What a minibinder needs to bind a Uma2 family endonuclease

A tryptophan flanked by two acidic residues sits in one strand of this target, a Uma2 family endonuclease from Chitinophagaceae. A script mutated a 69-residue minibinder against it, starting each step from the running best. All the structures and binding effects described here were computed, and none was measured.

Target sequence: MQSLELHKIYTPEEYFRIEEAGALRHEFINGNLIEMSGASRKHHKICKNLLRILESLLTEKGYEVFIENMKVKIEDENQYYYPDIFITKESETEENEYVQFQPELIAEVLSESTRAKDLVDKFIQYRKIKTLDYYLVVEPEKYLVLCNFKKDKEEWDMISYTEPEEIIALPKLNISISMKDIYKK

Starting binder: DREARFRAAQHVLRNYPGVRRRFLRFLGIRGFRGFRDDQHLYVLAYAFYYFVENDPEARALLDRFLREQ

Predicted starting complex, target first:
Amino acid sequence: MQSLELHKIYTPEEYFRIEEAGALRHEFINGNLIEMSGASRKHHKICKNLLRILESLLTEKGYEVFIENMKVKIEDENQYYYPDIFITKESETEENEYVQFQPELIAEVLSESTRAKDLVDKFIQYRKIKTLDYYLVVEPEKYLVLCNFKKDKEEWDMISYTEPEEIIALPKLNISISMKDIYKK
Amino acid sequence: DREARFRAAQHVLRNYPGVRRRFLRFLGIRGFRGFRDDQHLYVLAYAFYYFVENDPEARALLDRFLREQ
């Protein structure tokens, strides 16, 4: 019934060469390439809304907002991800044109192709990023945002938002985000 | 069906504190409130089904609930 797939393990150098040549983007997790899927129109709209919101609130506070084509590396050298959106302080932005290491917020917008293993891995692995204070998971098909947030150095809690009138408080960034603005058509 | 699977995950997480504690530890979450809110579980159901692959008690509880539906 099930069979083991033949897995090739790639080096980081091979990964970057494939990505530079590439028609398709991949996340790199412990030597494995994970092909990224295309995005729906709803997914795209939410990502654009988040970009606009975060730039509007955070650029003047000294943050840079990154989308789709910028990788985040987990301190484990074998893991590279493409978050839908993340922010990093301008003073902590890396010179590397393709990789950042110190996001303070990551937002992921779910897609129909989201695989259970990938979701679990991201949930666990992003918390290993010492600079990360917030990890938002956004459902495109209904008002639903899960806000994972760091209370103290290594303690994480979760709050959900389900109503259009709700405001997502991000006190460590000294901003708030409206649920209506995220889902604006 | 997907909705039945979400309801089963919700049932187990609400009614079995031991499973809930192990799942939260699996996720590294210390102070989560809201397992009584069904909307929270819509997203977490994927993570829960991955978690139960390595938790026989949770798997058995899910299977029992699904069979009884």

Below, residues numbered above 100 belong to the target, and the rest to the binder.

Step 1. The first mutation was G to H at position 31, in a binder loop. The starting design had no reliable pose, so the glycine had no contacts to assign. Predicted affinity rose, and this became the running best. H31 packed against D157 and hydrogen-bonded through its backbone to D157 and the backbone of M158. Replacing a flexible glycine may have helped the loop settle along this target strand.

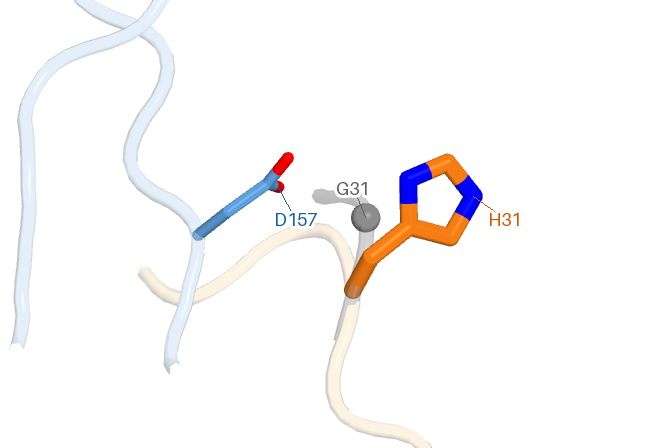
G to H at position 31 near D157, with the old side chain in gray, the new one in orange and target residues in blue. In every panel, a dashed line is a polar contact in that particular model; the text follows the consensus of the predictions, so the two can differ.

Step 2. Three mutations came together: H to R at position 31, H to V at position 40 and V to L at position 43. H31 had lain along D157 and M158. In the binder's third helix, H40 had hydrogen-bonded to S160 and packed on it and T162, while V43 had touched L110, L144 and L146. The design was predicted to bind far better, and all three were carried forward. R31 kept the backbone bonds, V40 only brushed the target, and L43 met the same three leucines. Elsewhere, I29 reached F123, F32 reached I159 and Q39 reached K142, while L44 lost L146 and M158. Leucine may fill the nonpolar patch better than valine, but no single mutation can be credited.

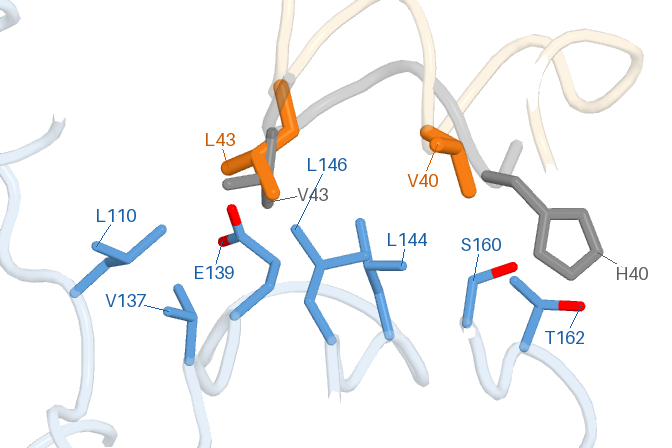
V to L at position 43 and H to V at position 40, with L110, L144, L146, S160 and T162.

Step 3. Y to E at position 46 replaced a third-helix ring that had rested on A116. Predicted affinity held about level, and the running best kept its tyrosine. E46 hardly reached A116. In the loop, R33 gained backbone bonds to M158 and S160, while I29 and F32 lost some packing. The ring seemed dispensable, although the new loop contacts may have offset its loss.

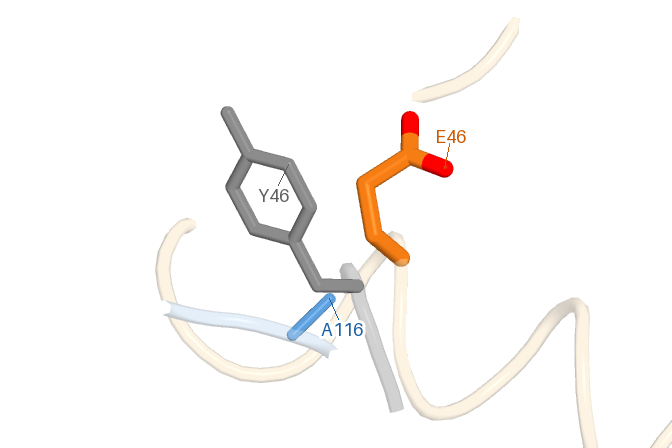
Y to E at position 46, beside A116.

Step 4. Next came L to W at position 43, where the leucine had packed against L110, L144 and L146. Predicted affinity fell sharply, and the leucine stayed. W43 kept those partners and added L119, V137 and E139. More contact did not mean a better fit: the large ring may have crowded the patch or shielded the charge of E139 from water.

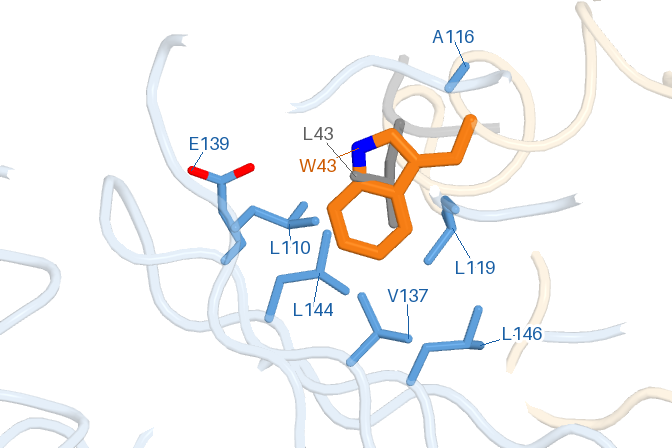
L to W at position 43, among L110, L119, V137, E139, L144 and L146.

Step 5. Q to E at position 39 put a negative charge on a third-helix residue that had leaned on K142. This variant was predicted to bind much worse and was dropped. E39 did form a salt bridge with K142, and V40 gained L146, but F32 lost I159 and S160. The charge pairing looked favorable, so these contacts do not clearly explain the fall.

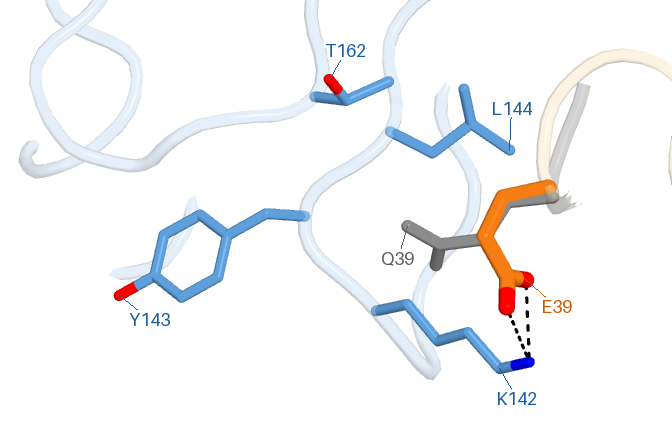
Q to E at position 39, with K142, Y143, L144 and T162.

Step 6. In the loop, I29 had packed against F123, D157 and M158, and the mutation was I to H at position 29. A large drop in predicted affinity followed, leaving the running best unchanged. The model could no longer place the binder with confidence. A polar ring was probably a poor substitute for a hydrocarbon side chain next to phenylalanine and methionine.

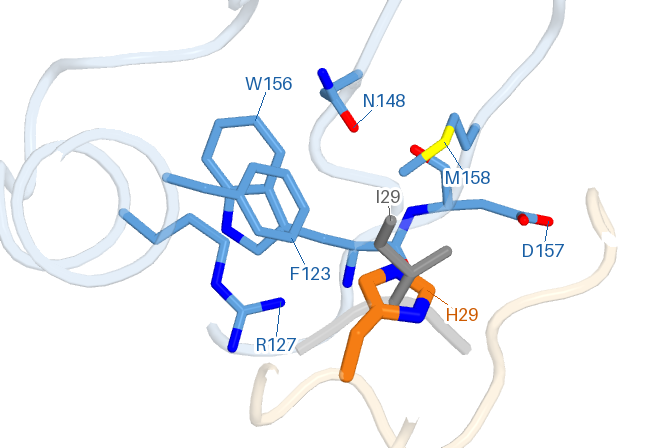
I to H at position 29, with F123, R127, W156, D157 and M158.

Step 7. L to P at position 43 again replaced the side chain touching L110, L144 and L146. The design was predicted to bind far worse and was set aside. P43 reached only L110 and L144, and the contacts of F32 with I159, Q39 with K142 and Y50 with A116 disappeared, although R33 gained backbone bonds. Proline is short and lacks a backbone NH, so it may have both underfilled the patch and distorted the helix.

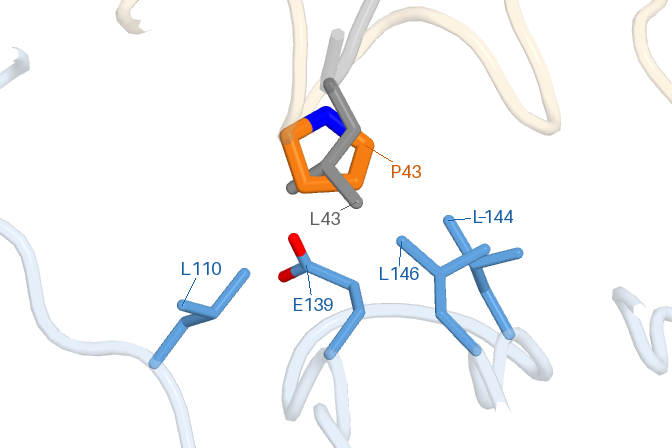
L to P at position 43, with L110, E139, L144 and L146.

Step 8. This step combined R to F at position 30, L to Y at position 43 and Y to F at position 50. R30 had formed salt bridges with E155 and D157 and a backbone bond with W156. L43 had sat on the leucine patch, and Y50 on A116 and K117. Predicted affinity fell steeply, and none of the three was kept. No dependable pose remained. Lost salt bridges and a bulky ring at position 43 were both plausible causes, but the step could not separate them.

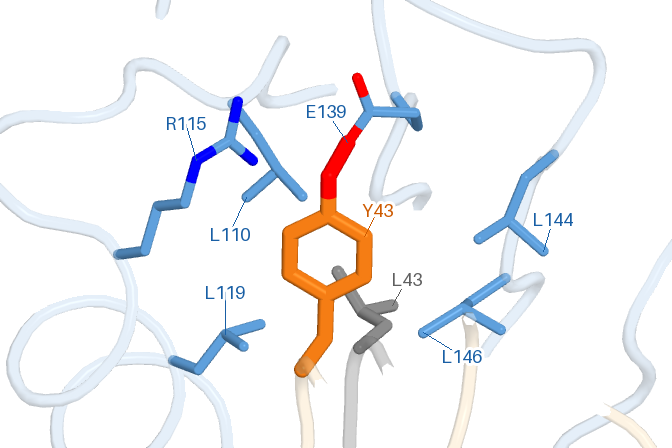
L to Y at position 43, with L110, L119, E139, L144 and L146.

Step 9. I to W at position 29 put a much larger side chain where isoleucine had met F123, D157 and M158. The prediction was for far weaker binding, so I29 remained. As with histidine, the binder's placement became uncertain. Tryptophan is largely nonpolar, which suggests that size and shape mattered here as well as polarity.

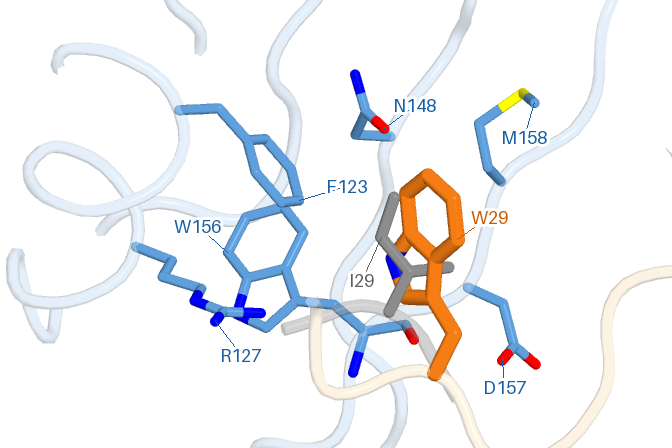
I to W at position 29, with F123, R127, W156, D157 and M158.

Step 10. In the binder's second helix, F to V at position 26 shortened a residue that had packed on V120. Predicted affinity fell a long way, and the mutation was discarded. V26 only grazed I124 and R127. L27 took over the V120 contact and Y50 gained a hydrogen bond to D121, but F32 lost I159 and S160. Valine was probably too short to cover the target helix as the ring had.

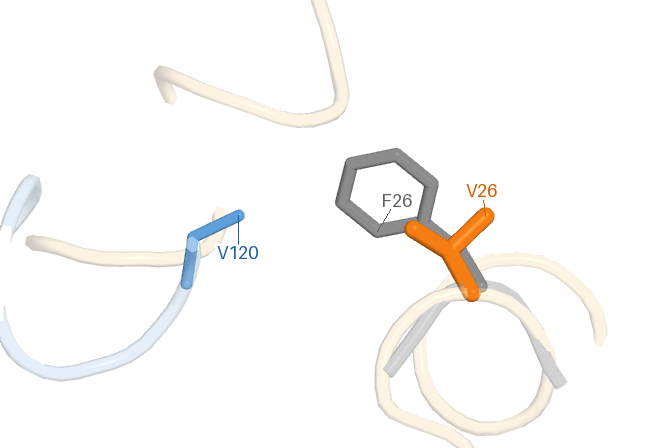
F to V at position 26, beside V120.

Step 11. The third helix received L to F at position 43, Y to I at position 46 and Y to M at position 50. L43 had touched its three leucines, both tyrosines had touched A116, and Y50 had also reached K117. Together, these were predicted to bind much worse and were not adopted. F43 lost L146, I46 stayed on A116, and M50 traded K117 for V120. A rigid ring may have suited the leucine patch poorly, though the other mutations could share the blame.

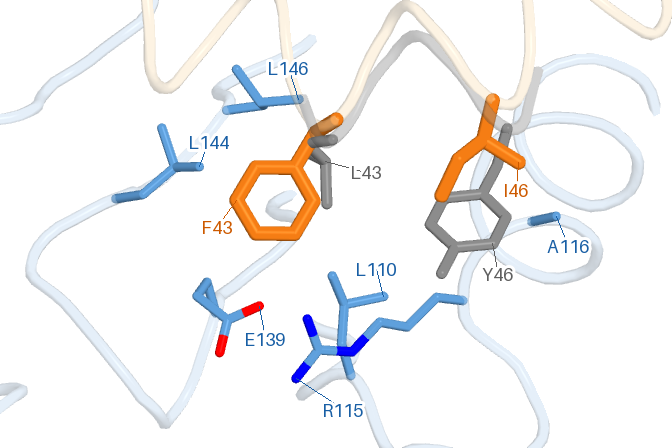
L to F at position 43 and Y to I at position 46, with L110, R115, A116, L144 and L146.

Step 12. Q to D at position 39 returned to the glutamine that had packed against K142. Predicted affinity rose, making this the new running best. D39 kept the packing and added a salt bridge to K142, while V40 settled onto S160. Glutamate had made that bridge too, so charge alone was not the explanation. The shorter aspartate may have reached the lysine without disturbing the loop, since F32 kept its contacts this time.

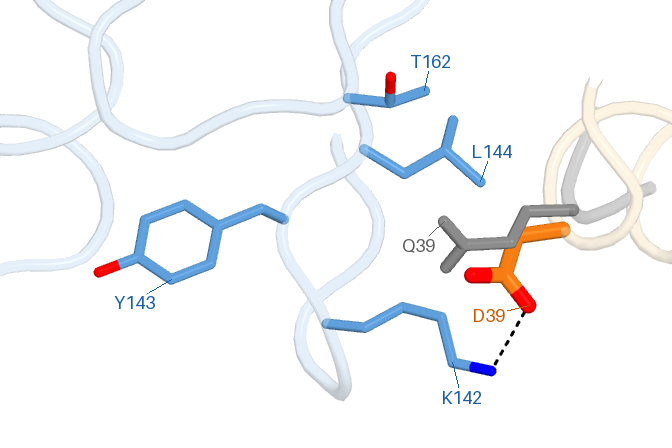
Q to D at position 39, with K142, Y143, L144 and T162.

Step 13. The mutations were R to T at position 31, F to W at position 32 and L to F at position 43. R31 had made backbone bonds to D157 and M158, F32 had lain across M158, I159 and S160, and L43 had touched L119 as well as its earlier partners. Predicted affinity dropped heavily, and the running best stood. T31 added a hydrogen bond to D157, W32 packed on L146 and M158 and hydrogen-bonded to S160, and F43 kept all of leucine's partners. Y46 lost R115. The contacts offered no clear cause, though two enlarged side chains may have competed for space around L146.

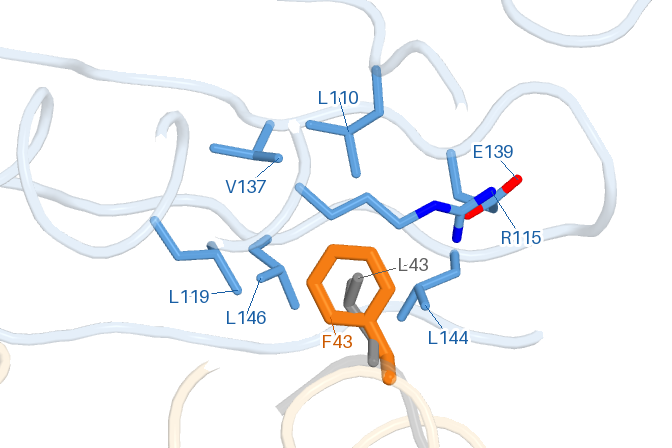
L to F at position 43, with L110, R115, L119, L144 and L146.

Step 14. G to Y at position 28 added a side chain to a loop residue whose backbone had hydrogen-bonded to R127. The binder was predicted to bind far worse, so the glycine was retained. The pose changed, and Y28 found no consistent partner. Glycine can adopt backbone angles that strain other residues, and the turn out of the second helix may have needed them.

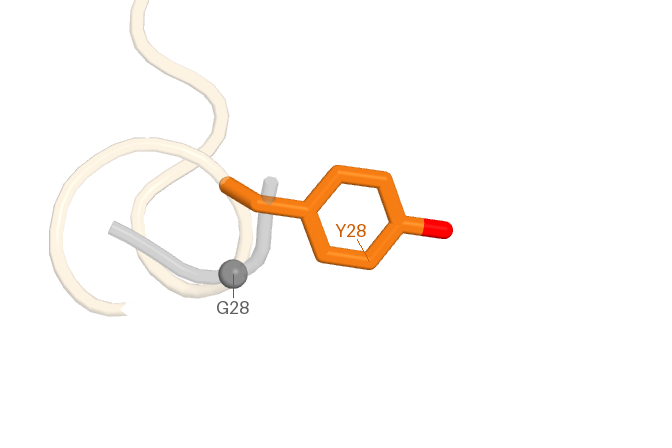
G to Y at position 28, with the old binder laid onto the new pose and no target residue close enough to draw.

Step 15. L to A at position 27 trimmed a second-helix residue whose backbone had also bonded to R127. Predicted affinity fell markedly, and L27 was kept. A27 lost that bond and made only glancing contact with F123. Alanine has the same backbone groups, so the leucine side chain probably helped hold them in position.

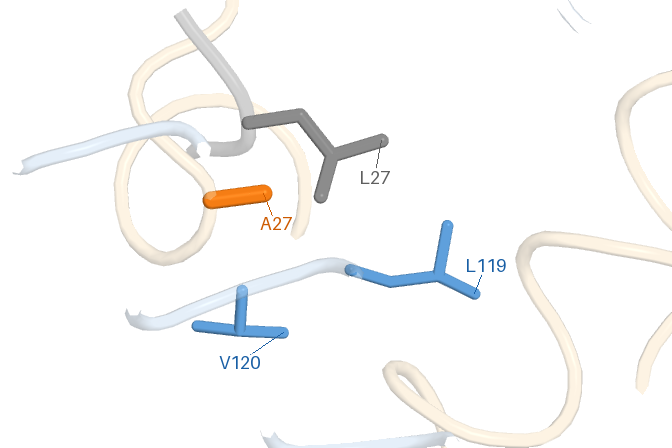
L to A at position 27, near L119 and V120.

Step 16. D to N at position 37 removed the charge from a loop residue that had packed on T162. Predicted affinity was essentially unchanged, and the running best kept D37. N37 touched T162 as before, while V40 slipped off S160. With a neutral threonine as its partner, the charge apparently mattered little.

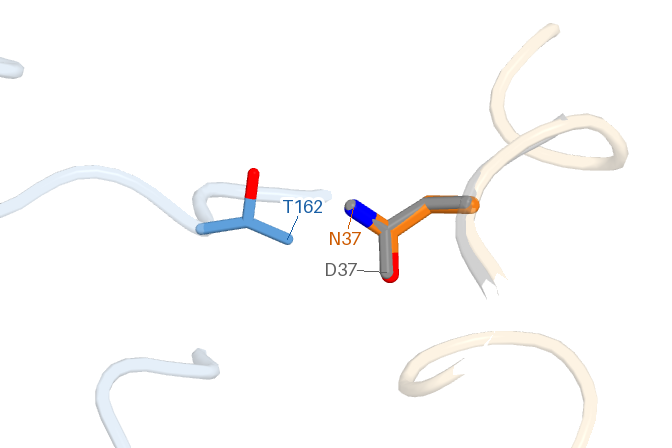
D to N at position 37, beside T162.

Step 17. I to T at position 29 replaced the isoleucine nestled among F123, W156, D157 and M158. The result was predicted to bind far worse and was not carried forward. The pose shifted, leaving T29 in faint contact with I159. Threonine branches like isoleucine but is smaller and polar, so it probably could not anchor the loop.

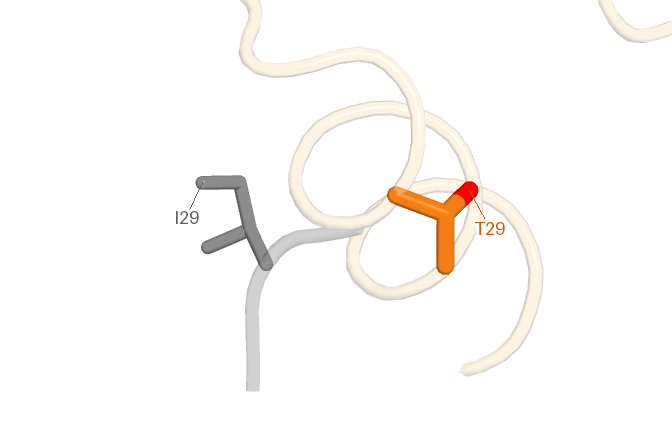
I to T at position 29, with the old binder laid onto the new pose and no target residue close enough to draw.

The best design overall came from step 12 and differed from the start at R31, D39, V40 and L43. It had a confidently modelled interface and was predicted to bind far better than the starting binder.

Final binder: DREARFRAAQHVLRNYPGVRRRFLRFLGIRRFRGFRDDDVLYLLAYAFYYFVENDPEARALLDRFLREQ

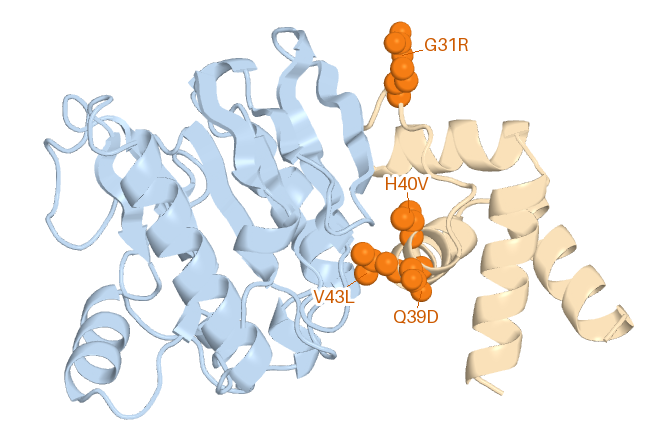
The whole final complex, with the target in pale blue, the binder in pale orange and the side chains that differ from the start as orange spheres.

The predictions favor two medium-sized aliphatic anchors against this target: isoleucine at position 29 among F123, W156 and M158, and leucine at position 43 on L110, L119, L144 and L146. Between them, they favor a loop that pairs its backbone with the strand from W156 to M158. In the best model, R30 bridged to E155 and D157, R31 supplied backbone bonds and F32 covered M158 to S160, although none of these three residues was tested alone.

Along the target helix, the predictions favor a large nonpolar residue such as F26 on V120, followed by L27 and G28 presenting their backbone to R127. Opposite K142, they favor a short acidic side chain, aspartate, at position 39. Positions 37 and 46 each tolerated the one substitution tried there alone.

The modelled results argue against aromatic rings or proline at position 43, polar or bulky residues at 29, small residues at 26 or 27, a large side chain at 28 and glutamate at 39.